Scientist: Let's start with the surface the binder covers. The target is a DUF721 domain-containing protein from Sphaerotilaceae, and the antibody Fv sits on a largely helical face. It is rich in small alanines, with prolines and a loop between helices, a short strand edge, and a few charged residues around them. What kind of evidence do we have?

Colleague: Only computation. The structures and the effects on binding are all predicted, and nobody has measured any of them.

Scientist: Then here are the sequences, with residues numbered straight along each chain.
Target: MPAPTPIADALRGHNALNRLGQGLQDARRRFEAIAPALPAALAAQLQPGQVDDDGWTLMAANSAVAAKLRQLLPRLEERLHKADLHPARIRVRLLQR
Starting design: VH: DVQLQESGPGLVKPSQSLSLTCTVTGYSITNINNFNWIRQFPGNKLEWMGYINQIGVTIYNPSLKSRISITRDTSKNQFFLQLNSVTTEDTATYYCAINPENHIYWGQGTLVTVSA VL: DIVLTQSPTIMSVSPGEKVTLTCSASSSVNSDYLYWYQQKPGSSPKVWIYSASKLASGVPARFSGSGSGTSYSLTISSMEAEDAASYFCLQQYQTPLTFGGGTKLELK

Predicted complex (target, then binder):
Amino acid sequence: MPAPTPIADALRGHNALNRLGQGLQDARRRFEAIAPALPAALAAQLQPGQVDDDGWTLMAANSAVAAKLRQLLPRLEERLHKADLHPARIRVRLLQR
Amino acid sequence: DVQLQESGPGLVKPSQSLSLTCTVTGYSITNINNFNWIRQFPGNKLEWMGYINQIGVTIYNPSLKSRISITRDTSKNQFFLQLNSVTTEDTATYYCAINPENHIYWGQGTLVTVSA
Amino acid sequence: DIVLTQSPTIMSVSPGEKVTLTCSASSSVNSDYLYWYQQKPGSSPKVWIYSASKLASGVPARFSGSGSGTSYSLTISSMEAEDAASYFCLQQYQTPLTFGGGTKLELK
């Protein structure tokens, strides 16, 4: 029989779920702020990623999409600044490594 | 093998709401894409109404402003259109569609007639 | 909004003739996001040309697309009966997405 989970471990699990929920909400809020400035066809090929202390990751479906996204970054980062969403830096990565 | 199927009432009275369902098979609505509603009026004019994306973000045509709502149910792999306060000018064939760039899966369309 | 204008609304063409359909934009469109759709009666639209000049899968080689900025065209080098359809341009460059009014291409 496994030992009962200590209360500290249960609280640790709860905090992890809260952090995941905040991360998803942060990604959605940022994507909503930039989506009007994206070509719709381009937006359809982007996957919002994590937000951390250095910025926000946007994953592109392929390298051509990533190149197009990089051309727009100054405008997209400006929209994040205007929406008071910090840090306003966007990192571009491919959907698969 | 992706299929999109529109469903809902074909007749709606003026001032009521139009509600449609798009059932998607062969592709998860949580996968990267925009899930669109598009309508075609008598006379063949096409109008993009809006989309919902894989994380629930919506973008609407400003011409529809506060009348439109696009929602989803990821557990059923469905997304929905609601258009409020309809008039006879909303009579059209309504399509759901995904991946509008270079490989588009359109539903067959469903005719909705707005008539007293 | 970017308005796409297609004229004429209807075009009748004899078999074997060259066809050119035009789509004019009210402001510049990045050609990567300019599309052409073919629609036959009773069917949903099908993507025919994407990125202004690239043929969708299964589209016959007699079709071609060209243009940039505010002026785009779809060309059929030699009209065939199966090409009779309505053709629409679409821009996905700026929201809202907008379609041209379409050109109905008929066999004379």
The first variant has two VL mutations: tryptophan in place of Tyr35 in CDR-L1 and histidine in place of Leu97 in CDR-L3. Might it be expected to bind the target more poorly?

Colleague: Yes, far more poorly by prediction, so the starting design remains the running best. In that design, VL Leu97 lies against target Ala40, while VL Tyr35 only grazes target Ala41. With the mutations, the model finds no placement it can trust, so there are no new contacts to compare and the blame can't be divided.

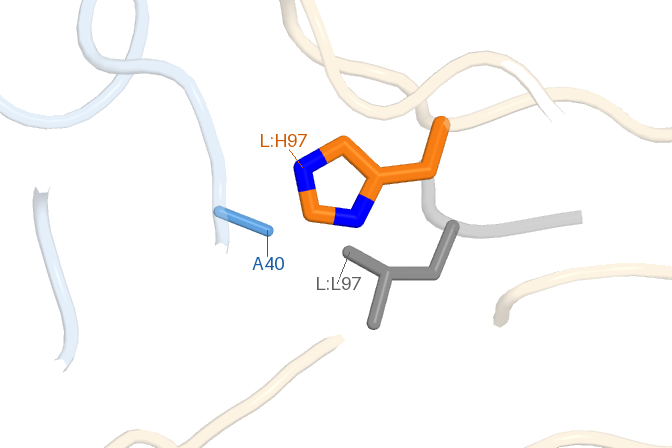
Close-up of histidine in place of VL Leu97, with the old side chain gray, the new one orange and target Ala40 blue. Here and below, any dashes link polar atoms that lie close in one sampled model; the text counts only contacts that most of the models share.

Scientist: If you tried asparagine in place of VH Val57, in CDR-H2, together with tryptophan in place of VL Tyr93, in CDR-L3, what outcome would you anticipate?

Colleague: A steep predicted decline, and neither mutation is kept. VH Val57 starts out against target Arg28, Phe31 and Glu32, and VL Tyr93 just brushes target Pro39. Again the model gives no dependable pose, so this pair alone can't say which change does the harm.

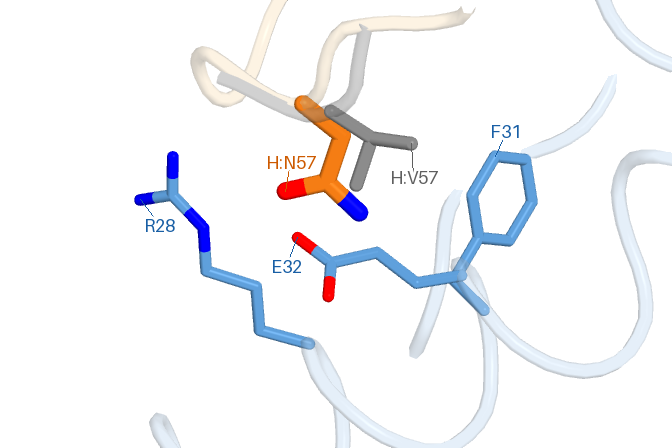
Close-up of asparagine in place of VH Val57, with target Arg28, Phe31 and Glu32.

Scientist: Next, arginine in place of VH Asn33, in CDR-H1. Does that variant bind less or more avidly than the running best?

Colleague: Much less avidly, according to the prediction, so Asn33 stays. The listed contact doesn't explain it: both side chains only skim target Ala44. A long, charged side chain may simply be hard to accommodate beside a small, nonpolar alanine, but that is an inference.

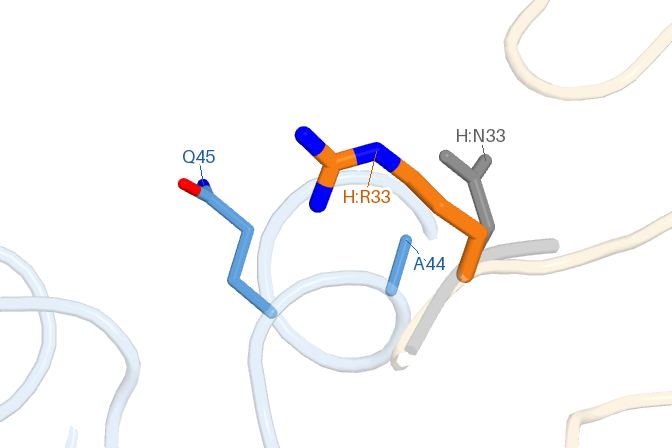
Close-up of arginine in place of VH Asn33, with target Ala44 and Gln45.

Scientist: Up, down or flat: leucine in place of VH Asn34, also in CDR-H1?

Colleague: Up, in the predictions, and this variant becomes the running best. The asparagine side chain hydrogen-bonds to the backbone of target Ala40 and rests on Ala44. Leucine gives up that bond but spreads over Ala40, Ala43 and Ala44, and VH Ile55 also gains contact with target Ala27. Probably a greasy side chain suits this alanine patch better than a polar one.

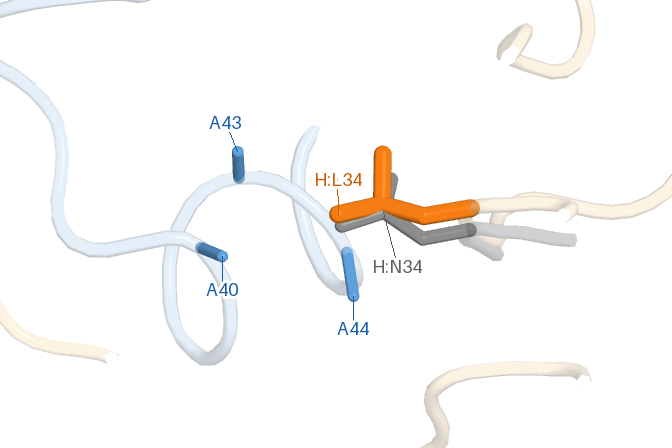
Close-up of leucine in place of VH Asn34, with target Ala40, Ala43 and Ala44.

Scientist: Building on that, take three VH mutations at once: tryptophan in place of Asn33, tyrosine in place of Leu34, and valine in place of Ile55 in CDR-H2. Favourable or unfavourable?

Colleague: Strongly unfavourable, as predicted, so none is carried forward. Before the change, Leu34 covers the three alanines, and Ile55 touches target Ala27, Arg28 and Pro48 while its backbone hydrogen-bonds to Arg28. The model can't place the triple variant reliably, so the individual effects stay tangled.

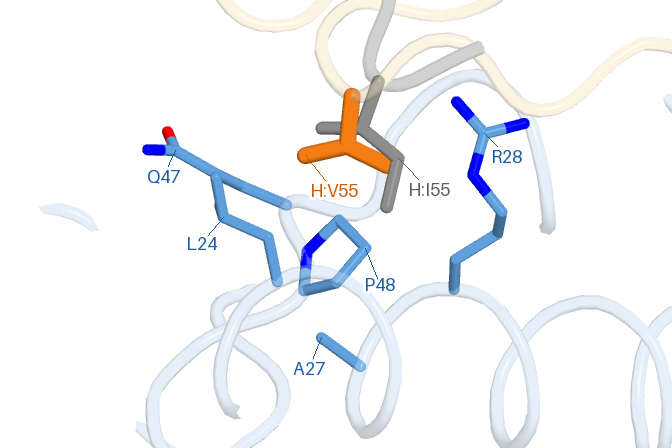
Close-up of valine in place of VH Ile55, with target Leu24, Ala27, Arg28, Gln47 and Pro48.

Scientist: Might aspartate in place of VL Asn30, in CDR-L1, be expected to weaken binding?

Colleague: No; predicted binding is about the same, and the running best is unchanged. Asn30 has no lasting contact with the target, and aspartate only just reaches target Lys68. The charges are opposite, but so slight a contact probably adds little.

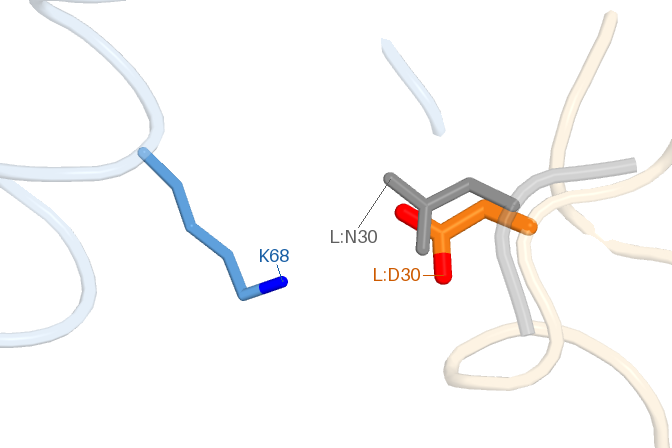
Close-up of aspartate in place of VL Asn30, with target Lys68.

Scientist: And leucine in place of VH Ile32, in CDR-H1? What would you anticipate?

Colleague: A decline, though not a drastic one, by prediction; isoleucine stays. Ile32 touches target Gln45, Leu46, Gln47 and Leu95. Leucine keeps the first three, swaps Leu95 for Ala44, and VH Ile55 loses Ala27. The two side chains are equally greasy and equal in size, so the difference may lie in their shape.

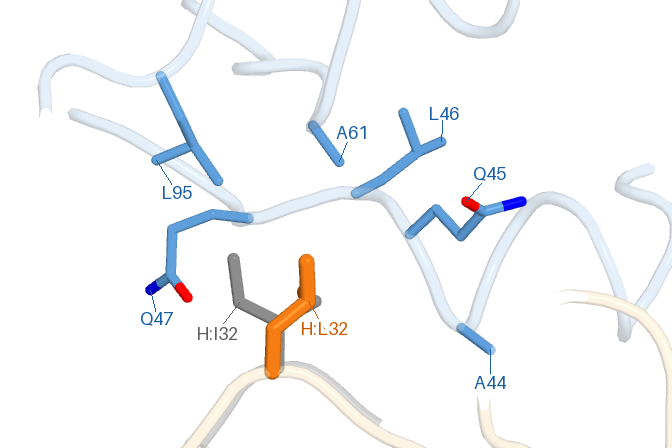
Close-up of leucine in place of VH Ile32, with target Ala44, Gln45, Leu46, Gln47, Ala61 and Leu95.

Scientist: Now aspartate in place of VL Tyr93. Less avid than the running best, or more?

Colleague: Neither; the two are predicted to be about equally avid, and the tyrosine is retained. Both side chains make only glancing contact with target Leu38 and Pro39. With so little resting on this position, even a large change in size and charge seems to be tolerated.

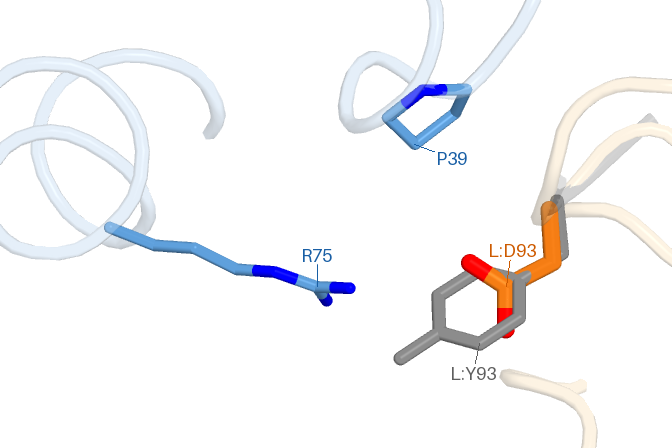
Close-up of aspartate in place of VL Tyr93, with target Pro39 and Arg75.

Scientist: Here is another triple: glycine in place of VH Leu34, aspartate in place of VH Glu101 in CDR-H3, and tryptophan in place of VL Tyr93. Up, down or flat?

Colleague: Sharply down, the model predicts, and all three are dropped. Leu34 had been covering target Ala40, Ala43 and Ala44, and Glu101 lay against target Gln45. No trustworthy pose comes out for the variant. Glycine does remove the whole leucine side chain, a plausible part of the loss, but the other two changes can't be cleared.

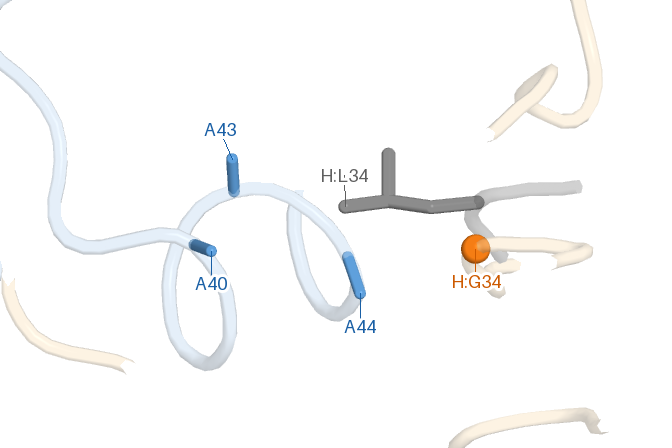
Close-up of glycine in place of VH Leu34, with target Ala40, Ala43 and Ala44.

Scientist: Is phenylalanine in place of VH Tyr51, in CDR-H2, favourable or unfavourable?

Colleague: Unfavourable, to a moderate degree, in the predictions, so Tyr51 remains. The tyrosine lightly touches target Phe31, Ala35 and Ala43, and phenylalanine holds no steady contact at all. The only thing removed is a hydroxyl group, so that polar group probably matters, though the contacts don't show how.

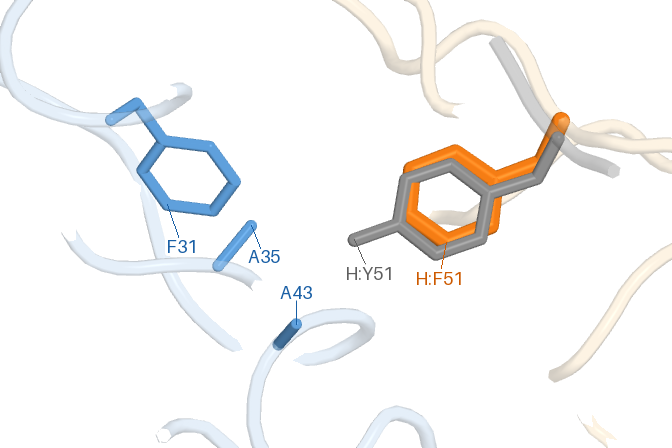
Close-up of phenylalanine in place of VH Tyr51, with target Phe31, Ala35 and Ala43.

Scientist: Consider aspartate in place of VH Ile55, with histidine in place of both VL Asp32 and VL Tyr93. Might this variant bind more poorly?

Colleague: Yes, far more poorly by prediction, and the running best holds. The binder also settles in a different pose. VH Asp55 forms a salt bridge with target Arg28, but VL His32 now sits by target Val51 and Asp52 and hydrogen-bonds to Asp53, where VL Asp32 had paired with Lys68. The backbone of VL His93 bonds to that of target Gly21. With the whole pose moved, no single mutation can be blamed.

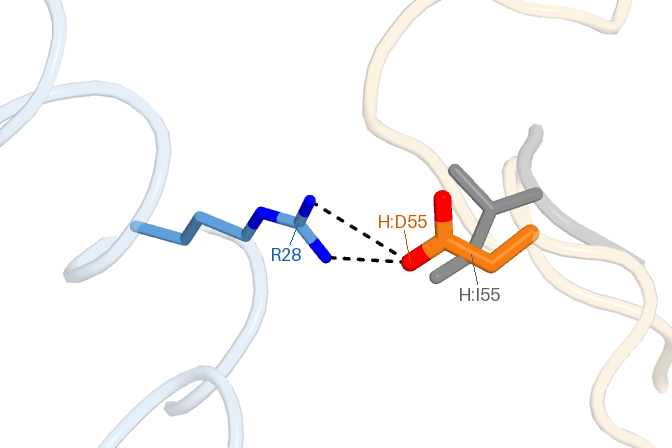
Close-up of aspartate in place of VH Ile55, the old binder laid onto the new pose, with target Arg28.

Scientist: What if glutamate replaces VL Tyr33, in CDR-L1, and leucine replaces VL Gln92, in CDR-L3?

Colleague: A large decline is expected, and neither goes forward. Tyr33 lies on target Pro39 and Ala41; glutamate keeps Pro39, loses Ala41 and gains a salt bridge with Lys68. Leu92 keeps the backbone-to-backbone bond with Ala40 and still touches Ala41, but loses the side-chain bond to Ala41's backbone. The new salt bridge evidently doesn't make up for the losses, whichever mutation matters more.

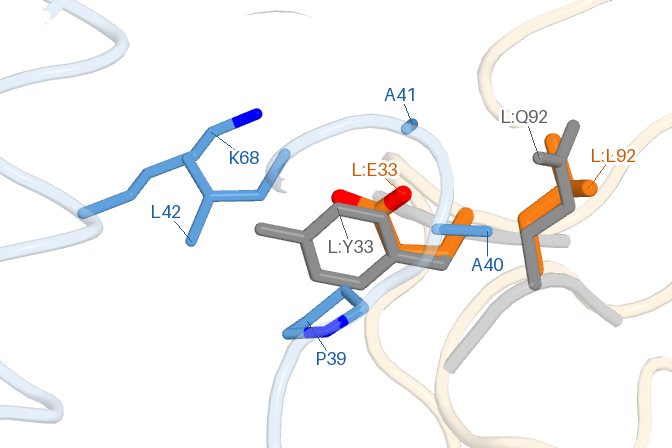
Close-up of glutamate in place of VL Tyr33 and leucine in place of VL Gln92, with target Pro39, Ala40, Ala41, Leu42 and Lys68.

Scientist: Then leucine in place of VL Tyr33, on its own: more avid or less?

Colleague: Far less avid, by prediction, so the tyrosine stays. Leucine still rests on target Pro39 but no longer reaches Ala41. Because this mutation stands alone, the loss belongs to this position. Being greasy isn't enough here; the larger, aromatic tyrosine appears to be needed.

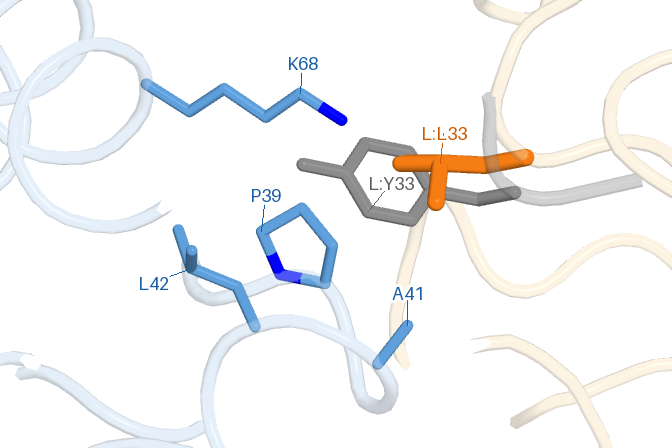
Close-up of leucine in place of VL Tyr33, with target Pro39, Ala41, Leu42 and Lys68.

Scientist: Three VL changes in CDR-L1: glutamate in place of Asp32, serine in place of Tyr33, and phenylalanine in place of Tyr35. Which way does binding go?

Colleague: Down, and by a wide margin, in the predictions; the running best stands. Glu32 keeps the salt bridge with target Lys68, but Ser33 merely grazes Pro39 and Phe35 has no steady contact. VL Gln92 gains Ala40 and VL Tyr93 bonds to Arg75, while VH Ile55 loses Ala27 and Arg28. Losing the bulk of Tyr33 is a likely contributor, though the three changes came together.

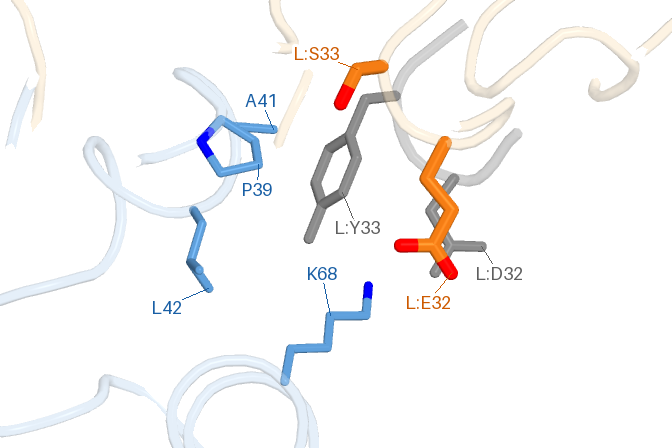
Close-up of serine in place of VL Tyr33 and glutamate in place of VL Asp32, with target Pro39, Ala41, Leu42 and Lys68.

Scientist: Back to VH Ile32, this time with alanine in its place. Favourable or not?

Colleague: Neither; it looks neutral in the predictions, and isoleucine is kept. Alanine only skims target Ala44, Leu46 and Gln47, and contact with Gln45 and Leu95 goes. So lost contact can't by itself explain why leucine did worse here. A small side chain may fit where a differently shaped one doesn't.

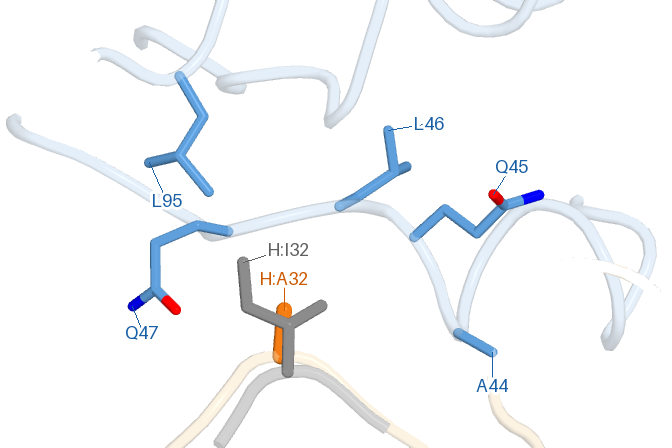
Close-up of alanine in place of VH Ile32, with target Ala44, Gln45, Leu46, Gln47 and Leu95.

Scientist: Now glycine in place of both VH Asn33 and VH Glu101. Might that variant bind more poorly?

Colleague: No; it is predicted to bind better, and both glycines enter the running best. Gly33 still skims target Ala44. Glu101 had rested on Gln45, whereas Gly101 lightly touches Ala41, Ala44 and Gln45. VH Gln54 gains contact with target Gln47, while VH Ile32 loses Gln47 and Leu95. Less bulk may let the chains sit better, but the pair can't be separated.

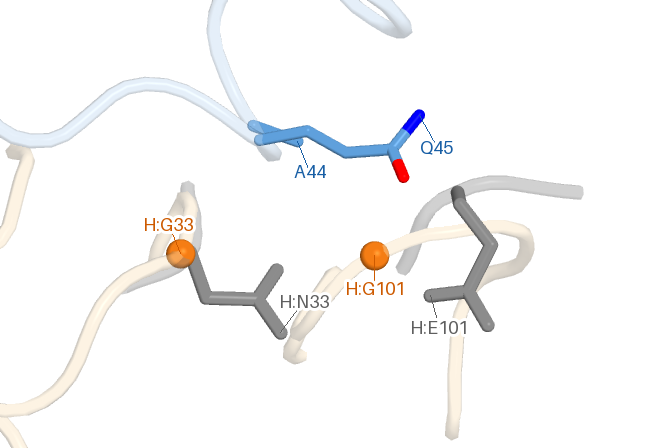
Close-up of glycine in place of VH Glu101 and VH Asn33, with target Ala44 and Gln45.

Scientist: On top of those, glutamine in place of VH Asn99, in CDR-H3, with two CDR-L3 changes in VL: tyrosine in place of Thr95 and glycine in place of Leu97. What would you anticipate?

Colleague: An improvement, according to the model, and all three join the running best. Gln99 stays on target Ala44, as Asn99 did. Tyr95 now rests on target Pro36, which Thr95 only grazed. Gly97 gives up Ala40, but VL Gln92 shifts onto it from Ala41. The aromatic ring against proline is a reasonable source of gain, though not an isolated one.

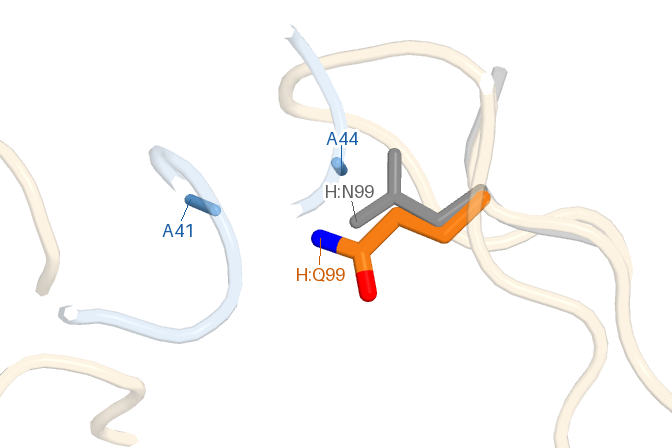
Close-up of glutamine in place of VH Asn99, with target Ala41 and Ala44.

Scientist: And asparagine in place of VH Val57, now by itself. Less avid or more?

Colleague: Less avid, by prediction, though not drastically, so valine stays. The asparagine side chain hydrogen-bonds to the backbone of target Arg28 and still touches Arg28 and Phe31, but Glu32 is lost. A polar side chain probably suits this spot less well than a greasy one, even with the new bond.

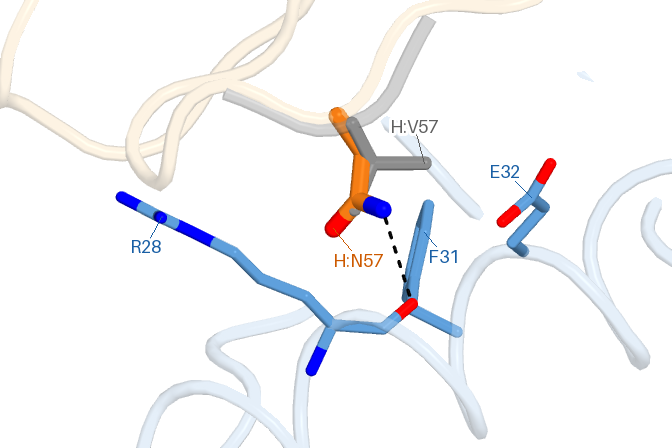
Close-up of asparagine in place of VH Val57, with target Arg28, Phe31 and Glu32.

Scientist: So which design ends up as the overall best?

Colleague: The one with leucine at VH 34, glycine at VH 33 and 101, glutamine at VH 99, tyrosine at VL 95 and glycine at VL 97. It is predicted to bind far better than the start, with a confidently modelled interface.
Final design: VH: DVQLQESGPGLVKPSQSLSLTCTVTGYSITNIGLFNWIRQFPGNKLEWMGYINQIGVTIYNPSLKSRISITRDTSKNQFFLQLNSVTTEDTATYYCAIQPGNHIYWGQGTLVTVSA VL: DIVLTQSPTIMSVSPGEKVTLTCSASSSVNSDYLYWYQQKPGSSPKVWIYSASKLASGVPARFSGSGSGTSYSLTISSMEAEDAASYFCLQQYQYPGTFGGGTKLELK

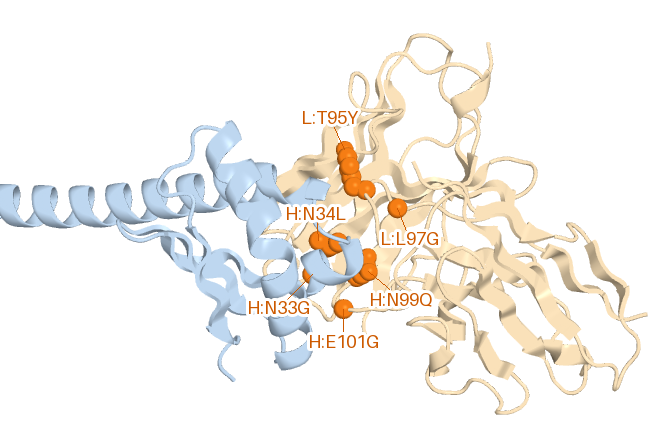
The whole final complex, with the target pale blue, the binder pale orange, and the side chains that differ from the start shown as orange spheres.

Scientist: What does this target want from a binder, then?

Colleague: The predictions favor greasy side chains over the helices: leucine at VH 34 on the alanines, and valine at VH 57 by Arg28 and Phe31. They most clearly favor tyrosine at VL 33 on Pro39 and Ala41, since every replacement there, alone or in company, comes with a large predicted loss. VH Tyr51 is also worth keeping.

Scientist: And what should be avoided?

Colleague: Arginine at VH 33, where glycine sits in the improved design, and leucine at VH 32, where isoleucine and alanine score alike. Tryptophan at VL 93 appears only in failing combinations, so it is suspect rather than condemned; aspartate is tolerated there.

Scientist: What stays open?

Colleague: VH Ile55 and the VL Asp32 salt bridge with Lys68 look worth keeping, but their replacements were only tried in company. The separate shares of VH Gly33 and Gly101, and of VH Gln99, VL Tyr95 and VL Gly97, are unknown too. And new charge pairs are no shortcut: those at VH 55 and VL 33 both came with large predicted losses.